Student: The target is a resolvase-like protein from Streptomycetaceae.

Target sequence: MEYTLNHSSADRTAMYLRCYPYDTSQMATHQKKLLRQARRLGLAEPVLYLDNGVRSFGPRPALEQFLQRSADGVYKVLLVTGLFVFSIHDNEARALAEGIRSFGCEIVELPSPTRFPATGVNGADLH

Starting binder: GLVAEVERTVNGRVLRIRIHLEKDSDGRRYYTAEVLARPVGASESDARLSMFSSYNEQTDDIEENVRNFIKEIETLYQ

Computed backbone of the complex, before any changes:
């Protein structure tokens, strides 16, 4: 099967966005960033899944639909701004990401800016 | 339940939008939309399904909330 993430024949690309509280402007901004990233990587235009004003522990109908279709093998790539879209709790976010990968769907995140303070203390400043 | 079904053309795509009104476990209303998008002139069988949800419930006027949700969706396809 296909072993590369990338090319114009891959109609099987999606993006997932979530925000809380409700904010369409933020969603549109993030969507544009993910579209640019997909183009830079030579991916097909992603199909959009979006939960606006939705907390990570409430109903997430767009995520649920993406998961159903991904389990059916529809998608090979999912673009997200970061794993935090799945949960504010890192362990939960990583677990969901692993579930998605188990369907054969790769996850591509936007590059994150560093958050280290100028003093260089790691661990988000001793949190 | 289904509260609207409309068709829009945005940026060279035909969108068939089906909007449902739902309630969460706390009784709050929210809207979901299934959007079948295809390039103008393409077959319906070529449509790609997208899903949106919105907790944008500013009024008890379902029709107004639906119109606002449709605008939100159109913005994302500009």
């Amino acid at each position: 099967m296909e072993y590369t993430l990338n090319h114009s024949s891959a109609d099987r690309t999606a993006m997932y966005l979530r925000c809380y509280p409700y904010d369409t402007s933020q969603m549109a901004t993030h969507q544009k960033k993910l579209l640019r990233q997909a183009r830079r990587l030579g991916l097909a235009e992603p199909v959009l899944y979006l939960d606006n004003g939705v907390r990570s522990f409430g109903p997430r109908p767009a995520l649920e639909q993406f998961l159903q279709r991904s389990a059916d093998g529809v998608y090979k790539v999912l673009l997200v701004t970061g794993l935090f879209v799945f949960s504010i709790h890192d362990n939960e976010a990583r677990a969901l990401a692993e579930g998605i990968r188990s369907f054969g769907c790769e996850i591509v995140e936007l590059p994150s800016p560093t958050r280290f303070p100028a003093t260089g203390v790691n661990g988000a400043d001793l949190h | 339940g289904l509260v609207a079904e409309v068709e829009r053309t945005v940026n060279g795509r035909v969108l068939r939008i089906r909007i449902h009104l739902e309630k969460d476990s706390d009784g709050r209303r929210y809207y979901t939309a299934e959007v079948l998008a295809r390039p103008v002139g393409a077959s319906e069988s070529d449509a790609r399904l997208s899903m949106f949800s919105s907790y944008n419930e500013q009024t008890d006027d379902i029709e107004e909330n639906v119109r606002n949700f449709i605008k939100e969706i159109e913005t994302l396809y500009q």

Tutor: All structures and effects on binding here are computed predictions, not measurements.

Student: How does L76E compare with the starting design? The binder's helix residue Leu76 rests against the target's Met27, Ala28, Gln31, Leu48 and Leu50.

Tutor: It is predicted to underperform, so the start remains the incumbent, our best design so far. The binder sits differently, and Glu76 touches only Leu50. This largely nonpolar patch probably disfavors a charge.

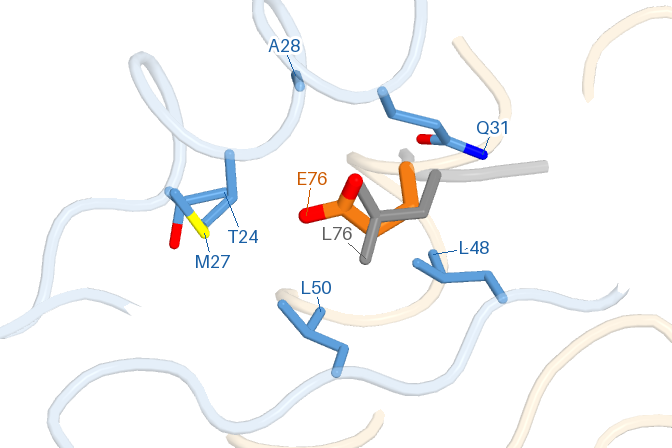
L76E near target Met27, Gln31, Leu48 and Leu50, with the old side chain gray, the new orange and target residues blue. Only one of the repeated predictions is pictured each time, with dashes for its possible hydrogen bonds; a bond that most other predictions lack is treated as absent in the text.

Student: Does L76K, a positive charge in place of that same leucine, improve affinity?

Tutor: No, predicted affinity drops sharply, and no reliable binding arrangement emerges. The patch seems to resist burying either charge.

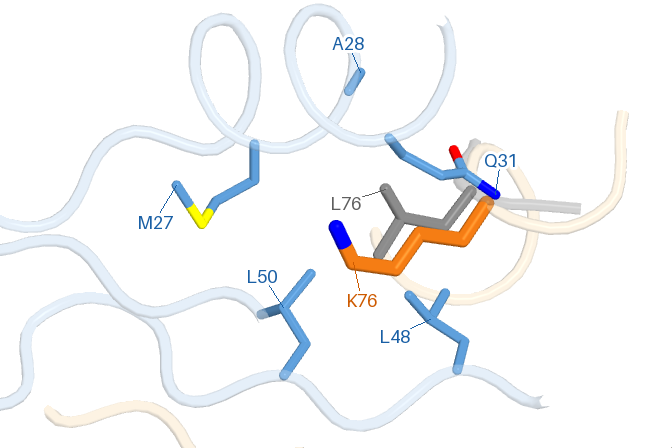
L76K laid onto the earlier pose, by target Met27, Leu48 and Leu50.

Student: On the binder's second strand, Arg13 forms a salt bridge with target Glu45. Can the R13H mutant out-bind the incumbent?

Tutor: No, it is predicted to fall far short, and its placement is uncertain. Histidine, shorter and mostly neutral, probably cannot sustain the bridge.

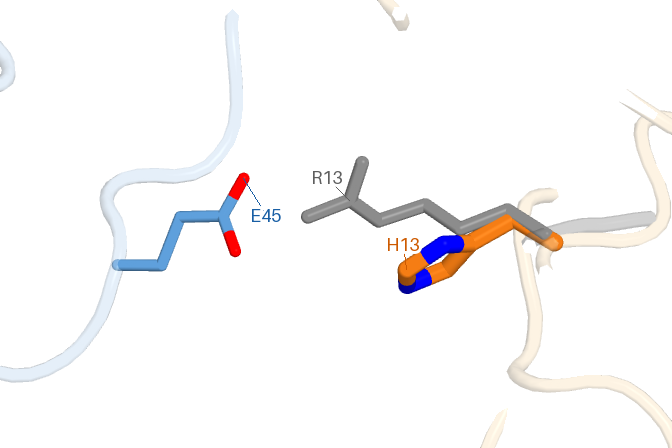
R13H laid onto the earlier pose, by target Glu45.

Student: Evaluate M51L. Met51, on the binder's fourth strand, touches target Tyr49, Ala62 and Gln65 and pairs backbones with Leu50.

Tutor: It is expected to do worse. Leu51 adds a backbone bond to target Leu48 but loses Ala62, while binder Leu76 loses some packing. The branched side chain may fit less well than flexible methionine.

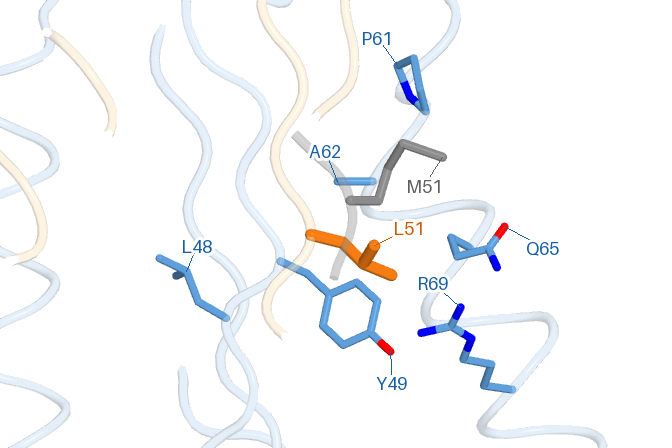
M51L beside target Tyr49, Ala62 and Gln65.

Student: Further along that strand, Tyr55 lies against target Gly53 and Val54 and pairs backbones with Asn52. Does Y55N improve affinity?

Tutor: No, computed affinity falls. The backbone bond survives but the packing goes, as do two contacts elsewhere, suggesting that the ring helps seat the strand against this target loop.

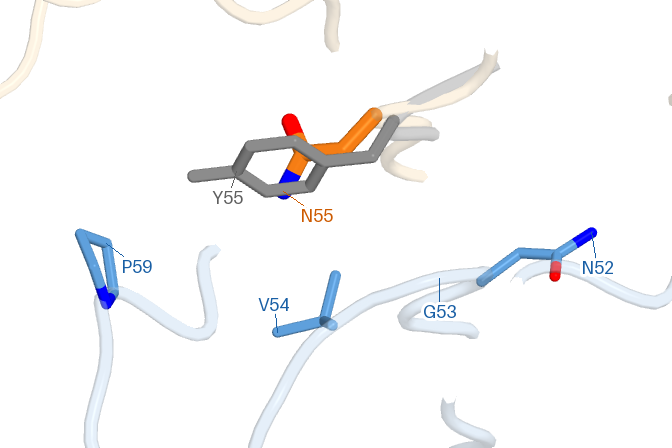
Y55N beside target Asn52, Gly53 and Val54.

Student: Can L76F out-bind the incumbent? It puts a ring where leucine meets the target patch around Met27 and Leu50.

Tutor: Yes, by a large predicted margin, and it becomes the incumbent. Phe76 keeps leucine's contacts, including a backbone hydrogen bond to target Gln31, and also reaches Thr24. It probably fills the patch more fully without bringing a charge.

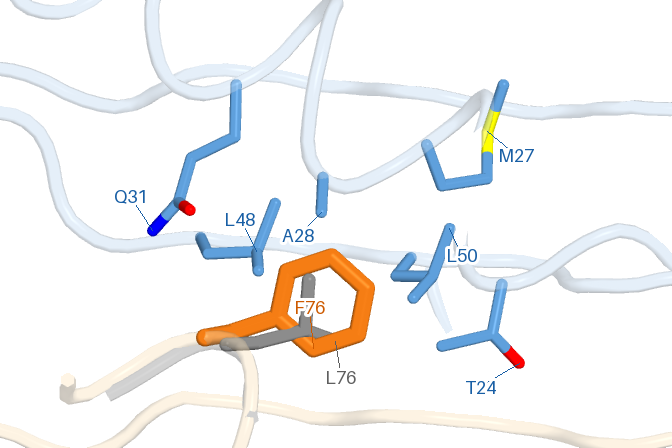
L76F among target Thr24, Met27, Ala28, Gln31, Leu48 and Leu50.

Student: How does R67E compare? Arg67, on the binder's helix, has no lasting contact with the target.

Tutor: It is predicted to match the incumbent, and ties are not carried forward. Glu67 finds no steady partner either, which probably explains why reversing the charge matters little.

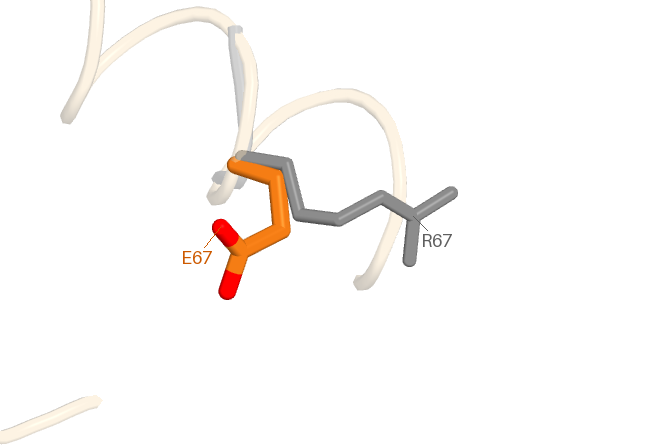
R67E, with no target residue close enough to draw.

Student: Leu49, on the binder's fourth strand, leans on target Arg69. Does L49T raise affinity?

Tutor: No, modelled affinity is steady. Thr49 still touches Arg69 and hydrogen-bonds to it through its own backbone, so a smaller side chain appears sufficient.

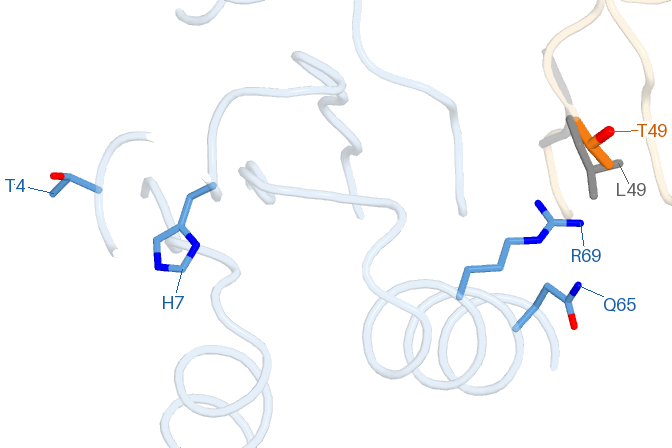
L49T near target Gln65 and Arg69.

Student: Its neighbor Arg48 touches target Val47 and hydrogen-bonds to the backbone of Glu45. Can R48I bind more tightly?

Tutor: No, the prediction is a tie. Ile48 keeps the Val47 contact but loses the hydrogen bond. Binder Ser50 gains one to the backbone of target Leu48, perhaps compensating.

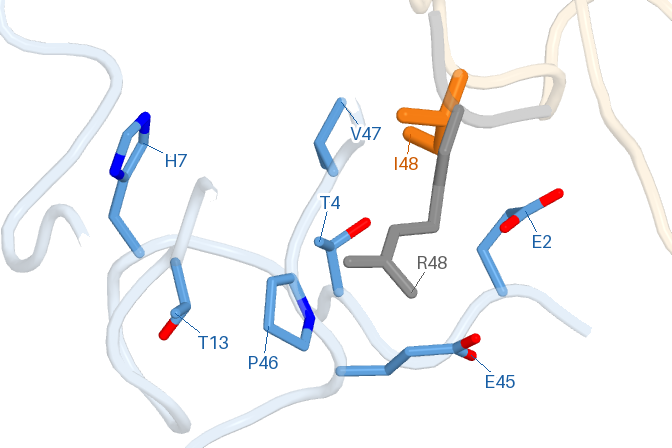
R48I near target Glu45, Pro46 and Val47.

Student: Evaluate L49Y, another replacement for the leucine against target Arg69.

Tutor: It is predicted to underperform badly. Tyr49 touches target Gln65 as well as Arg69, but the binder shifts and its Arg48 leaves target Val47. The ring may be too bulky for a spot that accepts leucine or threonine.

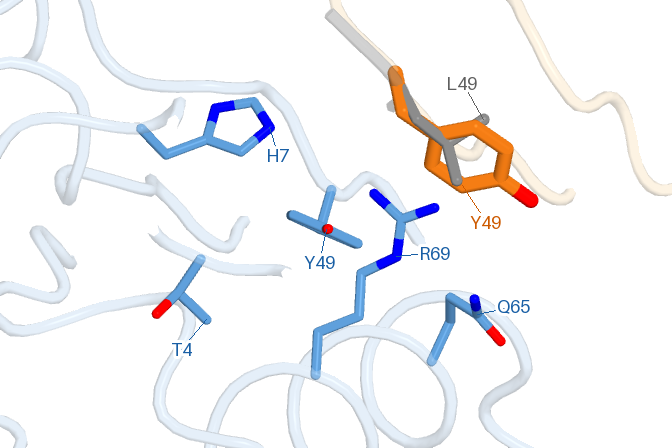
L49Y near target Tyr49, Gln65 and Arg69.

Student: Phe52, on the same binder strand, contacts target Leu48 and Leu50. Does F52Y improve affinity?

Tutor: Yes, predicted affinity improves, and F52Y joins L76F in the incumbent. The binder shifts so that Tyr52 pairs backbones with target Leu48 and Leu50 and touches Tyr49, Ala62 and Gln65, previously the partners of binder Met51. The strand seems to have slipped by one residue, and binder Glu34 gains a salt bridge with target Arg69. This new alignment may account for the gain, though the contacts don't explain why a hydroxyl prompts it.

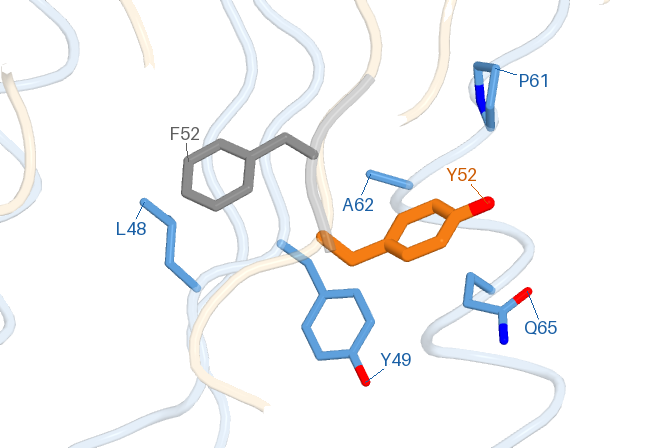
F52Y, the old binder laid onto the new pose, by target Tyr49, Ala62 and Gln65.

Student: Can Y52V, removing that ring from target Tyr49, Ala62 and Gln65, out-bind the new incumbent?

Tutor: No, it is expected to tie, so tyrosine stays. Val52 keeps the same backbone bonds and packing partners, suggesting that this alignment needs neither ring nor hydroxyl.

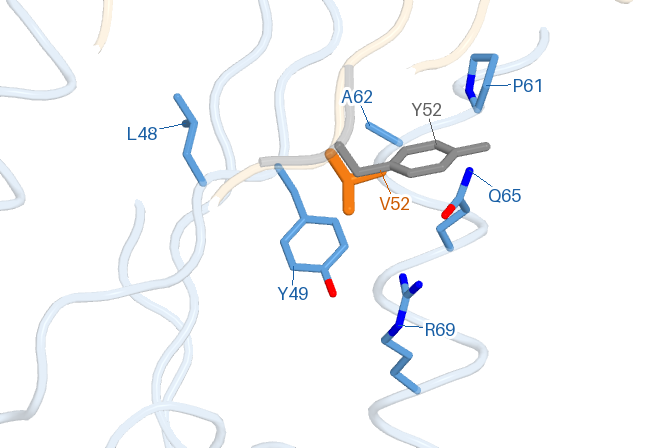
Y52V beside target Tyr49, Ala62 and Gln65.

Student: Asn56, on the binder's fourth strand, now hydrogen-bonds to the backbone of target Gly53. How does N56F fare?

Tutor: Far worse, by prediction. Phe56 gives up that bond and meets target Tyr22. The binder shifts, losing its Glu34 salt bridge and Ser50 backbone pairing. The small polar residue probably helps hold the alignment.

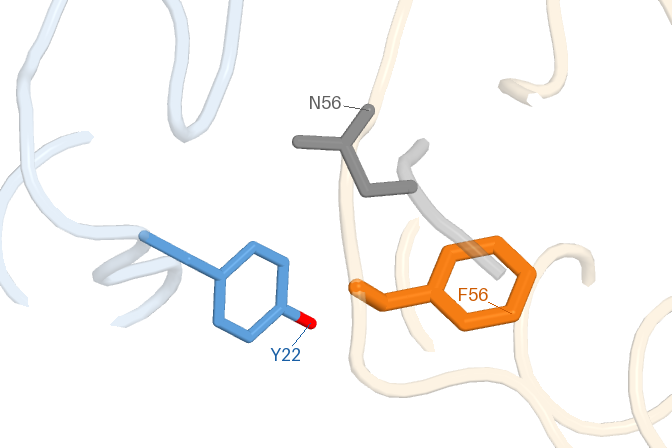
N56F, the old binder laid onto the new pose, by target Tyr22.

Student: Binder Leu49 now rests on target Val47. Does L49G strengthen binding?

Tutor: No, modelled binding weakens. The Gly49 backbone bonds to target Arg69, but the binder moves, and its Ser50 and Tyr52 lose their backbone bonds to target Leu48. Flexible glycine, with no side chain to pack, probably loosens the strand.

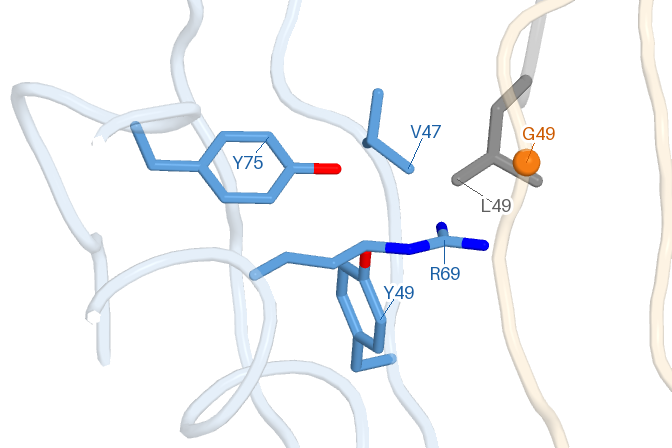
L49G near target Val47, Tyr49 and Arg69.

Student: Can S50D beat the incumbent? Binder Ser50 pairs backbones with target Leu48.

Tutor: No, they are predicted to be level. Asp50 sits near the like charge of target Glu45, and the binder's Glu34 bridge is lost. The backbone pairing survives, however, and may matter more.

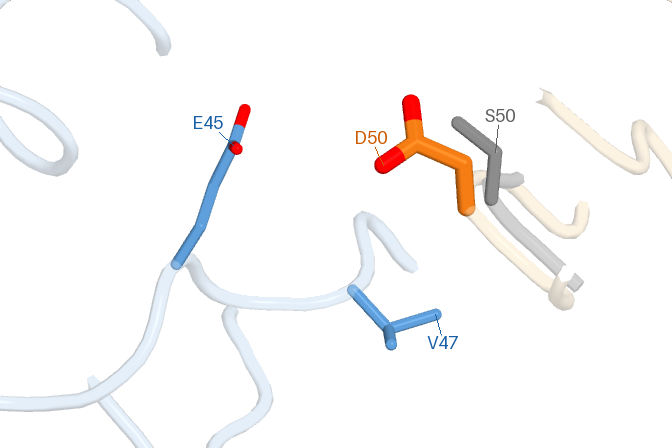
S50D near target Glu45 and Val47.

Student: Evaluate F76Q. The binder's Phe76 covers target Thr24, Met27, Ala28, Gln31, Leu48 and Leu50.

Tutor: It is expected to match the incumbent, which keeps phenylalanine. Gln76 packs less widely but hydrogen-bonds to Gln31 and the backbones of Thr24 and Ala28. Those bonds may offset the lost packing without the cost of burying a charge.

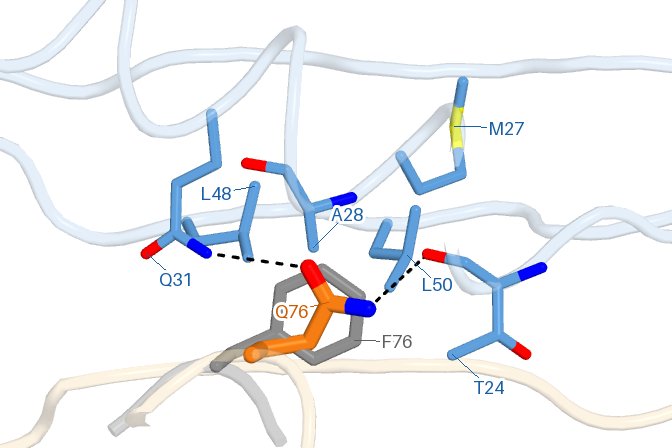
F76Q among target Thr24, Ala28, Gln31 and Leu50.

Student: Next to it on the helix, Thr75 touches target Thr24. Does T75D improve affinity?

Tutor: No, computed affinity is about the same. Asp75 keeps that contact, perhaps with its charge exposed to water.

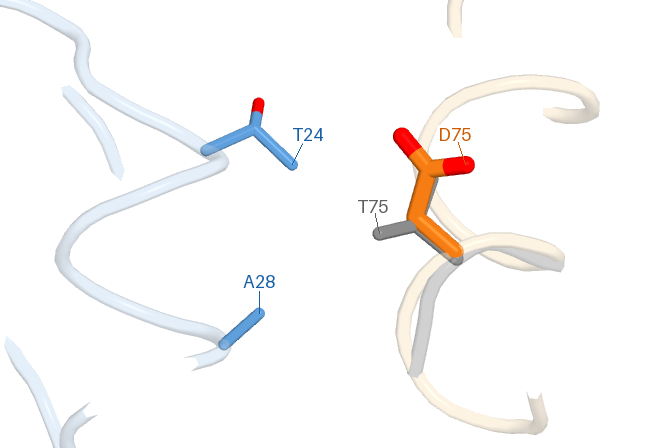
T75D near target Thr24 and Ala28.

Student: Which design is best overall?

Tutor: L76F+F52Y, which is predicted to bind far better than the start and has a confidently modelled interface.

Final binder: GLVAEVERTVNGRVLRIRIHLEKDSDGRRYYTAEVLARPVGASESDARLSMYSSYNEQTDDIEENVRNFIKEIETFYQ

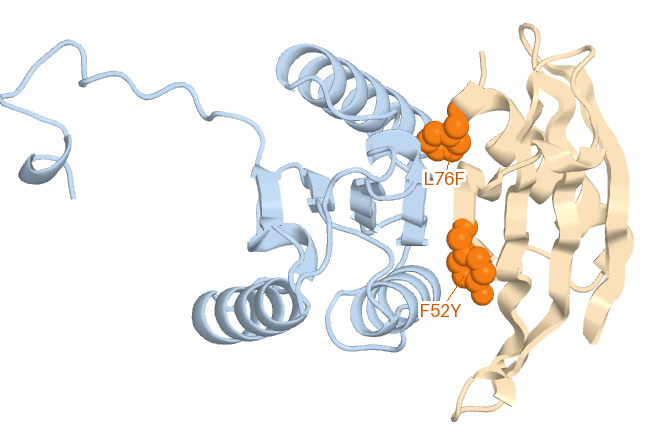
The final complex, target pale blue and binder pale orange, with the L76F+F52Y side chains as orange spheres.

Student: What does this target want from a binder?

Tutor: The predictions favor a strand that pairs backbones with target Leu48 and Leu50 through binder positions 50, 52 and 54, with tyrosine or valine at 52. Along it, they favor a medium-sized side chain at 49 and asparagine at 56. Met51 and Tyr55 also beat their replacements, though only the earlier alignment is tested. Away from that strand, they favor Arg13 opposite target Glu45 and an uncharged residue at 76, either phenylalanine for packing or glutamine for hydrogen bonds.

Binder positions 48, 50, 67 and 75 tolerate the replacements tried. The predictions argue against a charge at 76, histidine at 13, tyrosine or glycine at 49, and phenylalanine at 56.